# Design review: a helical minibinder for a Thorarchaeota Roadblock/LAMTOR2 protein

Target, a Roadblock/LAMTOR2 domain-containing protein from a Thorarchaeota archaeon: MSTVIGDEWKSLFENNPGFQAFAVCKDGVIIWQTTNWDLVNEAKELAQAPDAAAQSVQVNKVKYSRVASSQESYIGTSGGDEGHFLMTLVQGKTWLMALVAPESLPELAIIDLSRSAIRLIDKV

Starting binder, 67 residues: DEEEEDEELFRRLVNLWNLFLRFLRKQYSSGRLSPATIESFLDQVRRFFEDLVDLIAERRARRAARQ

Predicted structure:
Amino acid sequence: MSTVIGDEWKSLFENNPGFQAFAVCKDGVIIWQTTNWDLVNEAKELAQAPDAAAQSVQVNKVKYSRVASSQESYIGTSGGDEGHFLMTLVQGKTWLMALVAPESLPELAIIDLSRSAIRLIDKV
Amino acid sequence: DEEEEDEELFRRLVNLWNLFLRFLRKQYSSGRLSPATIESFLDQVRRFFEDLVDLIAERRARRAARQ
């Protein structure tokens, strides 16, 4: 499981180097995250943000304001140089979470993250 | 203005994408579409968004030249 997730992160980053951080949240619990952020204490609230259509989320003390959301995705953008926070559903209650560089386009990045989510169906 | 219109266009397209993504997940979960077919759709959508980004960049360059 962790090898599969790590391989997908590597593939995602190779395909779009604008991704800066990555995590998998299952049933409100982080089961994998890159070492450059720690979502353990925030995971439960973040997992509920898409369904709640949260107007903003806090991720490692940075506020990301909602650009778009659905029951299967969330896109937030920071007002500063912090970039974008993205979520997309794998299946059930399993979410991919990612940070994307401020110069990158979240509209393209969410497509790339969704591809990773589909590749991980039944594997996490 | 045109800049606000471009940003709204992107937000609306992302919203439509989120609706289609829900549909694609259901097709994959039900076994109606294979992973390879879904990845092909995602590649086509990504190329479409790249073309849209290029169009917006051209619109921005044209606005800057008018100023």

The site spanned a target helix, from Pro106 to Arg119, and neighboring strands and loops. The helix offered hydrophobic side chains (Leu108, Ile111, Ile118) among charged ones (Glu107, Asp112, Arg115, Arg119). Two binder helices lay against it, the first also reaching the strands.

All structures and binding effects described here were computed, not measured. Each design was built on the best so far, called the reference, initially the starting binder. Residues numbered 55 or below are the binder's unless marked otherwise; higher numbers are the target's.

## 1. Positions 11 and 50

The edits were arginine 11 to glutamine and glutamate 50 to phenylalanine. Arg11, on the first helix, grazed target Val67; Glu50, on the second, rested against Leu108. After these edits, the binder was predicted to bind more loosely, and they were dropped. No reliable pose emerged to explain why.

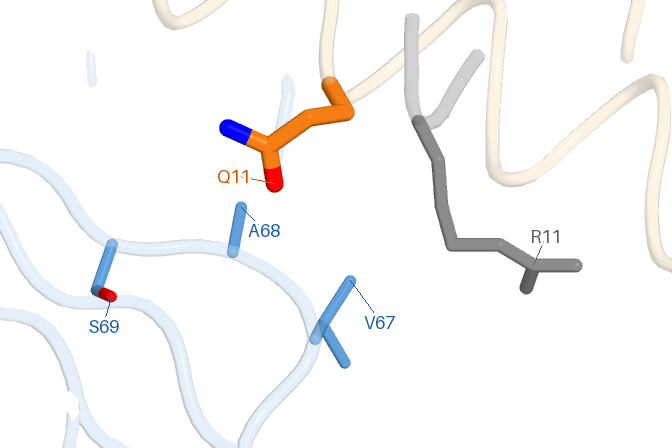
Arginine 11 to glutamine near target Val67, Ala68 and Ser69, with the old side chain gray, the new one orange and target residues blue. Dashes in these pictures mark polar contacts in a single prediction; the text counts only contacts that most of the models share.

## 2. Positions 18 and 49

This design changed asparagine 18 to threonine and phenylalanine 49 to tyrosine. Asn18 touched target Ser70 and hydrogen-bonded to Ser73, while Phe49 covered Leu108 and Ile111. The edited binder roughly matched the reference in predicted binding and was set aside. Its placement was uncertain, leaving the new contacts unknown.

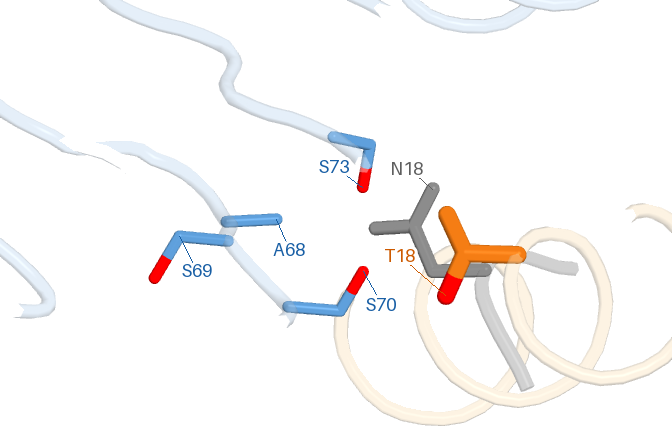
Asparagine 18 to threonine near target Ser70 and Ser73.

## 3. Position 21

The edit was leucine 21 to isoleucine, where the first helix met target Ser114. With isoleucine present, computed binding appeared unaffected, and the reference stood. The swap preserves size and hydrophobicity, which may explain the tolerance, though no dependable pose was available.

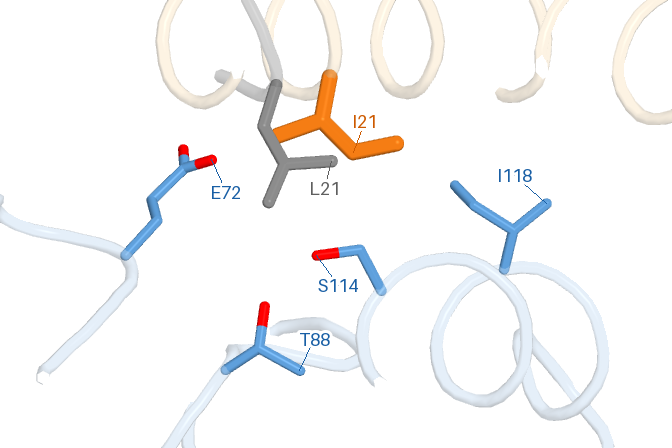
Leucine 21 to isoleucine near target Ser114 and Ile118.

## 4. Position 49

This design changed phenylalanine 49 to histidine, over target Leu108 and Ile111. Predicted binding by the variant resembled that of the reference, so Phe49 stayed. Histidine kept both contacts, suggesting that a smaller, more polar ring could cover this patch.

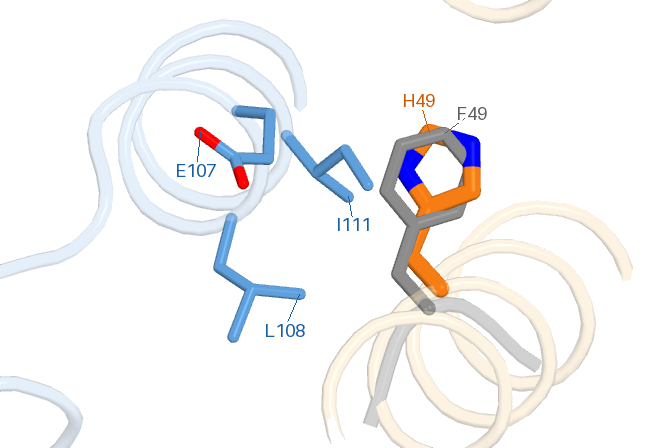
Phenylalanine 49 to histidine beside target Leu108 and Ile111.

## 5. Position 53

The edit was valine 53 to histidine. Val53, on the second helix, lay against target loop residue Leu105. After the edit, the binder was predicted to bind tighter and became the reference. His53 kept the Leu105 contact. Its polar ring may suit a spot bordered by Glu107, although no bond to that residue appeared in this model.

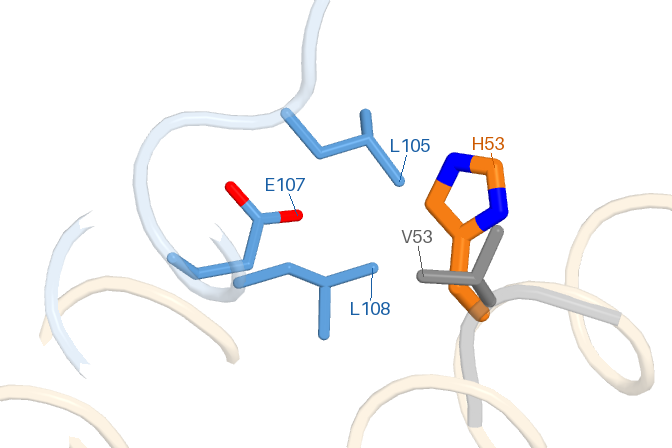
Valine 53 to histidine near target Leu105, Glu107 and Leu108.

## 6. Position 15

This design changed asparagine 15 to tryptophan. Asn15 only brushed target Ala68 and Ser69. The tryptophan binder was predicted to match the reference and was not kept. Trp15 found no lasting partner on the target, so its bulk probably went unused.

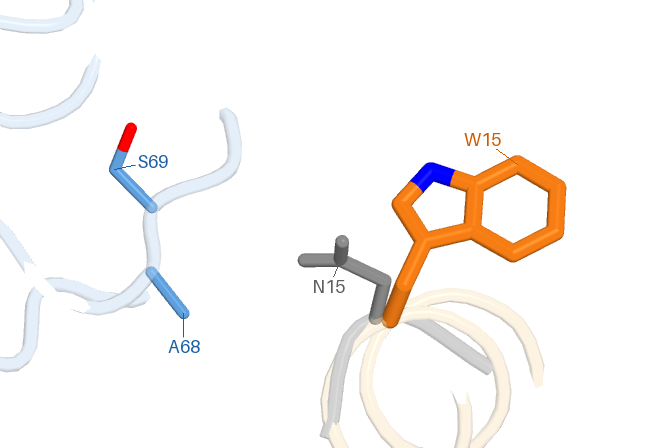
Asparagine 15 to tryptophan near target Ala68 and Ser69.

## 7. Positions 28 and 55

The edits were tyrosine 28 to arginine and leucine 55 to glutamate. Tyr28 leaned on target Ile121; Leu55 had no consistent target contact. In their presence, modelled binding appeared enhanced, and both entered the reference. Arg28 reached Ile118 as well as Ile121, plausibly because its long chain can lie along hydrophobic surface while keeping its charge exposed. Glu55 remained off the interface, but neither edit was tested alone.

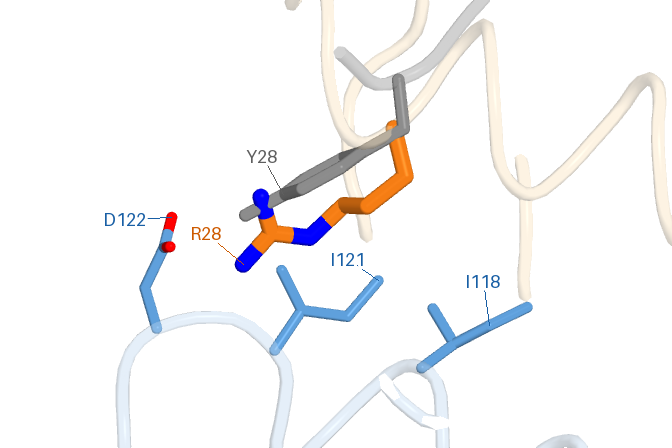
Tyrosine 28 to arginine near target Ile118, Ile121 and Asp122.

## 8. Positions 28 and 43

This design changed arginine 28 to valine and aspartate 43 to leucine. Arg28 touched target Ile118 and Ile121, and Asp43 formed a salt bridge with Arg115. Predicted binding by the variant trailed far behind the reference, which was retained. Val28 reached only Ile121, and Leu43 touched Arg115 without balancing its charge. Either loss could have mattered.

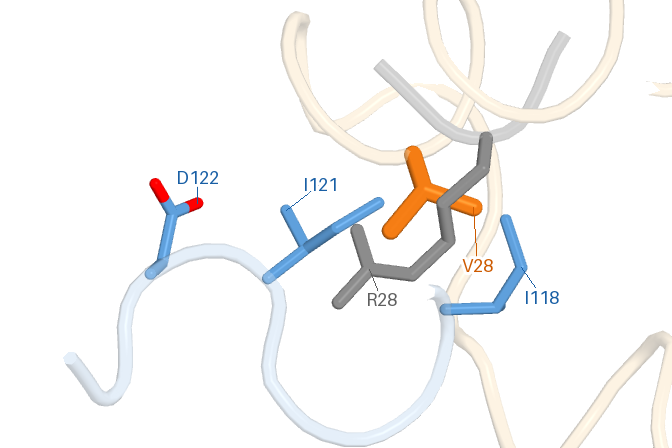
Arginine 28 to valine near target Ile118 and Ile121.

## 9. Position 39

The edit was glutamate 39 to histidine. Glu39, on the second helix, lay against target Arg115 and Arg119, forming a salt bridge with the latter. After the edit, the binder was expected to bind far more loosely, so Glu39 stayed. The pose was unreliable, but removing a negative charge beside two arginines was a likely cause.

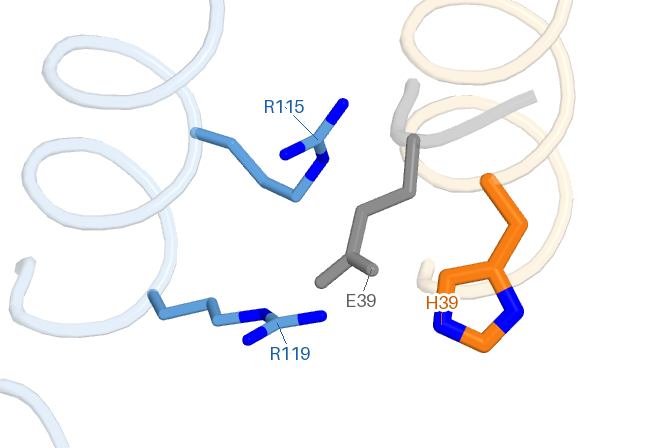
Glutamate 39 to histidine, overlaid on the earlier pose, near target Arg115 and Arg119.

## 10. Positions 28 and 46

This design changed arginine 28 to phenylalanine, beside target Ile118 and Ile121, and arginine 46 to tyrosine. Arg46 crossed Leu108 and Ile111 to form a salt bridge with Asp112, close to the like-charged Arg115. The edited binder was predicted to underperform the reference badly and was discarded. Tyr46 preserved the packing without the salt bridge, and Phe28 missed Ile118, so rings apparently replaced only part of what the arginines supplied.

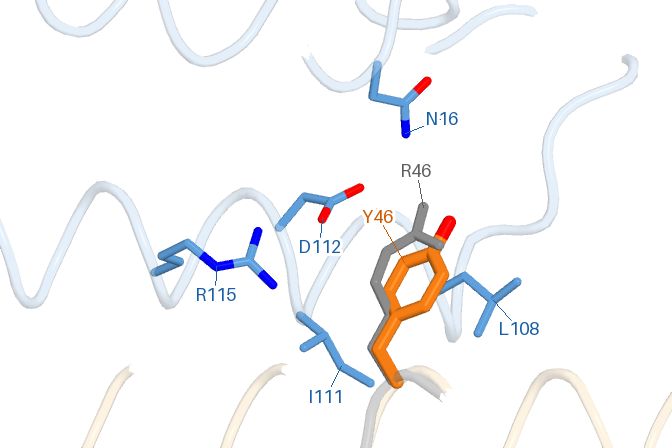
Arginine 46 to tyrosine near target Leu108, Ile111, Asp112 and Arg115.

## 11. Positions 21 and 24

The edits were leucine 21 to isoleucine and leucine 24 to alanine. Leu21 touched target Ser114; Leu24 had no stable partner on the target. With both present, computed binding appeared enhanced, making this the reference. Ile21 added Ile111, Ala24 grazed Ile118, and the binder's Trp17 gained Ser73, Ile75 and Ile110. Since Ile21 alone had been neutral in an earlier background, the smaller residue at 24 may have helped the helix settle.

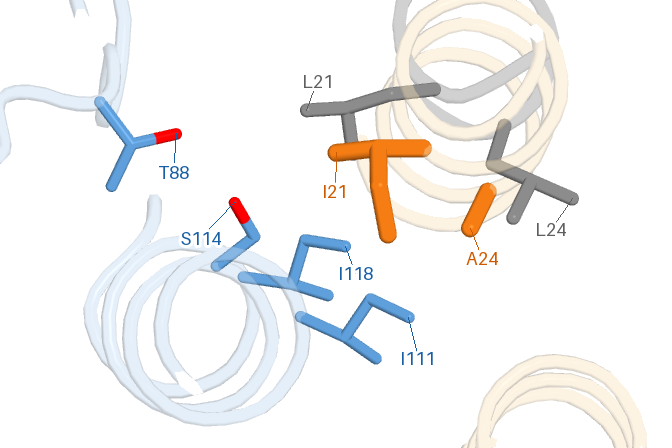
Leucine 21 to isoleucine and leucine 24 to alanine near target Ile111, Ser114 and Ile118.

## 12. Positions 21 and 53

This design changed isoleucine 21 to leucine and histidine 53 to leucine. Ile21 met target Ile111 and Ser114, and His53 met Leu105. Predicted binding by the variant fell far short of the reference, and both edits were dropped. Leu21 lost Ile111, and Trp17 lost Ile75. Leu53 added Glu107 and Leu108, but a nonpolar group may sit poorly against glutamate. The two effects could not be separated.

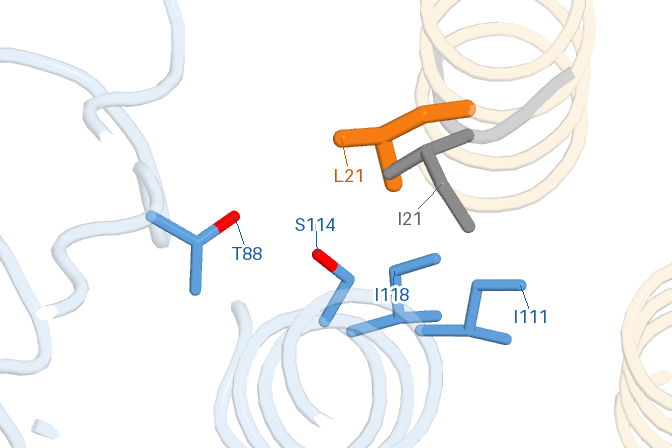
Isoleucine 21 to leucine near target Ile111 and Ser114.

## 13. Positions 21 and 24

The edits were isoleucine 21 to valine, against target Ile111 and Ser114, and alanine 24 to aspartate, at the edge of Ile118. After them, the binder was predicted to bind much more loosely, and the reference stood. No trustworthy pose resulted; shortened packing at 21 or a charge beside Ile118 could have been responsible.

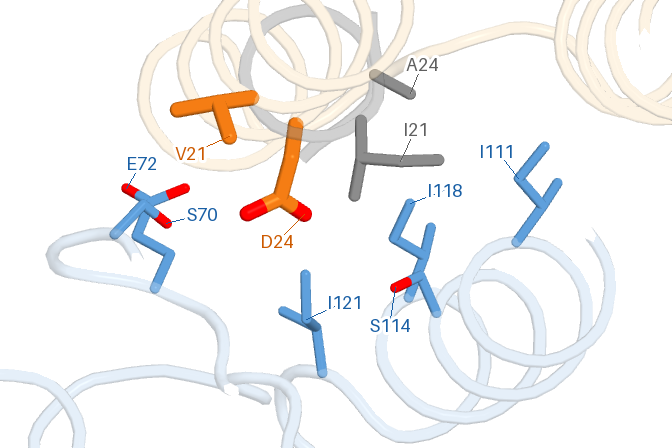
Isoleucine 21 to valine and alanine 24 to aspartate, overlaid on the earlier pose, near target Ile111, Ser114 and Ile118.

## 14. Positions 28 and 46

This design changed both arginine 28 and arginine 46 to methionine. Arg28 now hydrogen-bonded to the backbone of target Ile118 and Ile121 besides packing there, and Arg46 paired with Asp112. The edited binder was predicted to underperform the reference by a wide margin and was rejected. Its pose was uncertain, but methionine offers length without arginine's charge or hydrogen-bond donors, which probably mattered at one or both sites.

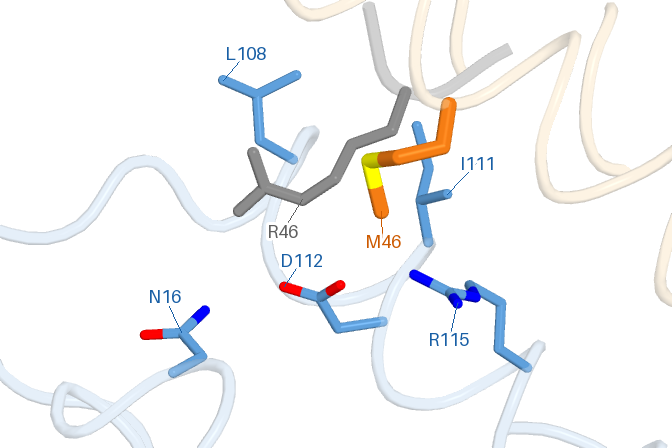
Arginine 46 to methionine near target Leu108, Ile111 and Asp112.

## 15. Positions 24 and 28

The edits were alanine 24 to leucine and arginine 28 to alanine. Ala24 skimmed target Ile118, while Arg28 engaged Ile118 and Ile121. In their presence, modelled binding appeared diminished, and neither was kept. Ala28 made only faint contact and lost the backbone hydrogen bonds, while Leu24 held no target contact. Trp17 lost Ser73 and Ile75, consistent with bulk at 24 shifting the helix.

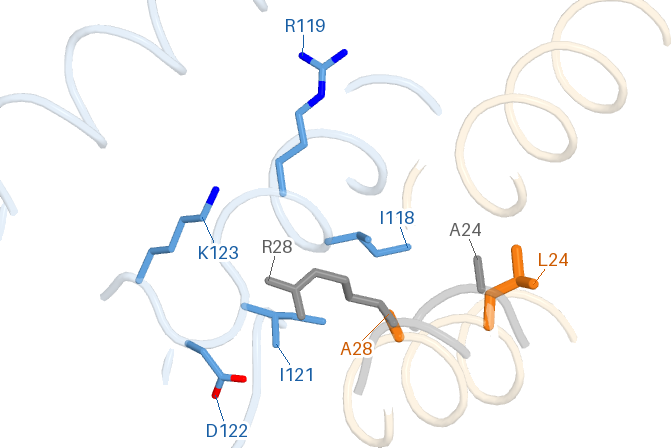
Arginine 28 to alanine and alanine 24 to leucine near target Ile118 and Ile121.

## 16. Positions 21 and 28

This design changed isoleucine 21 to threonine and arginine 28 to phenylalanine, at the contacts with target Ile111 and Ser114 and with Ile118 and Ile121, respectively. Predicted binding by the variant trailed the reference heavily, so both were dropped. The pose was unresolved, but threonine offers less hydrophobic surface, and phenylalanine's ring cannot replace arginine's hydrogen bonds.

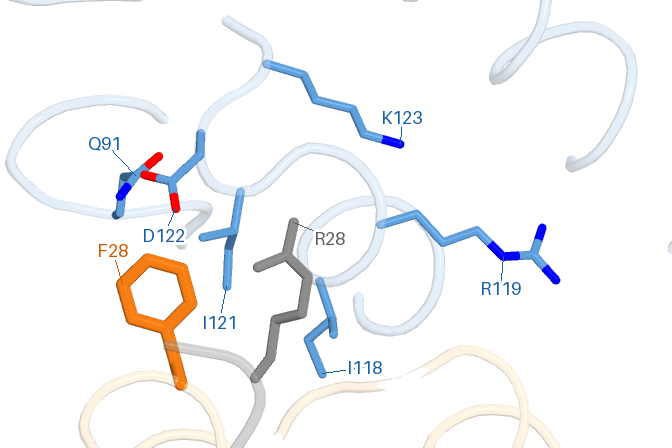
Arginine 28 to phenylalanine, overlaid on the earlier pose, near target Ile118 and Ile121.

## 17. Positions 14 and 18

The edits were valine 14 to tryptophan and asparagine 18 to glutamine. In the reference, Val14 only grazed target Glu107, and Asn18 only grazed Ser70 and Ser73. After the edits, the binder was predicted to bind tighter and became the reference. Trp14 covered Ala68, Ser69 and Ile75, Gln18 hydrogen-bonded to Ser70, and Phe10 gained Ala68 and Ile75. Longer reach toward the strands probably outweighed the loss of Arg22's salt bridge with Glu72, though neither edit was isolated.

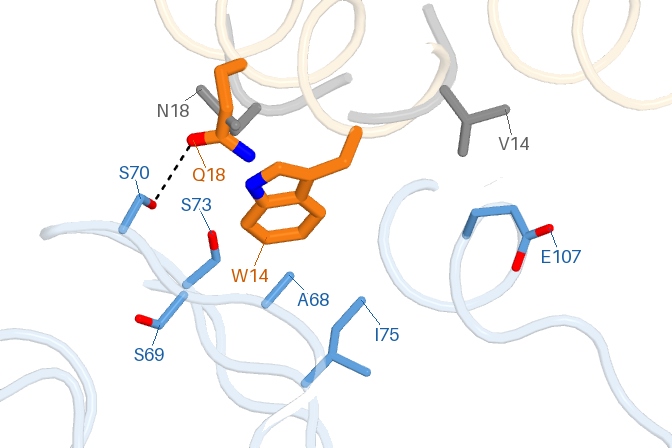
Valine 14 to tryptophan and asparagine 18 to glutamine near target Ala68, Ser69, Ser70 and Ile75.

## The best design and what the target favors

Design 17 was the best overall: DEEEEDEELFRRLWNLWQLFIRFARKQRSSGRLSPATIESFLDQVRRFFEDLHDEIAERRARRAARQ

It carried Trp14, Gln18, Ile21, Ala24, Arg28, His53 and Glu55. Its predicted binding far exceeded that of the start, with a confidently modelled interface.

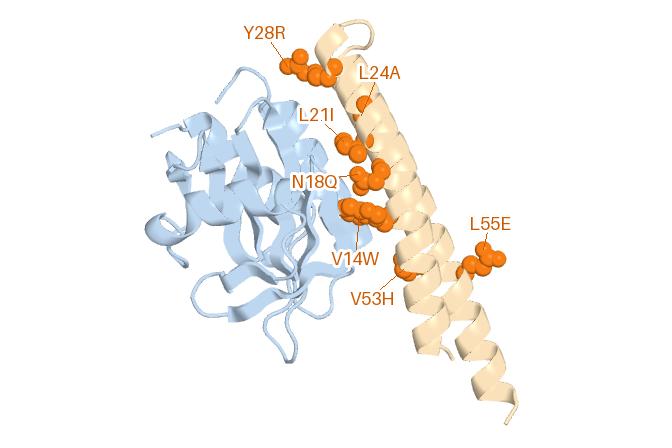
The final complex, with the target pale blue, the binder pale orange and side chains differing from the start as orange spheres.

On the binder's first helix, the predictions favored aromatic side chains at 10, 14 and 17, covering the target's strands and adjoining helix, and a hydrogen-bonding residue at 18 for Ser70. They favored isoleucine at 21 together with a small residue at 24, and arginine at 28 for Ile118 and Ile121. Arg25, never edited, tied the binder to Glu72, Thr88 and Leu89.

On the second helix, they favored complementary charges: Glu39 for target Arg119, Asp43 for Arg115 and Arg46 for Asp112. A ring at 49 covered Leu108 and Ile111, while His53 touched Leu105 and, in the final model, hydrogen-bonded to Glu107.

The predictions argued against neutralizing those charged positions, replacing Arg28 with a nonpolar residue, or shrinking Ile21, though only the Glu39 penalty was seen in isolation. Extra bulk at position 15, which found no target surface to cover, brought no predicted gain.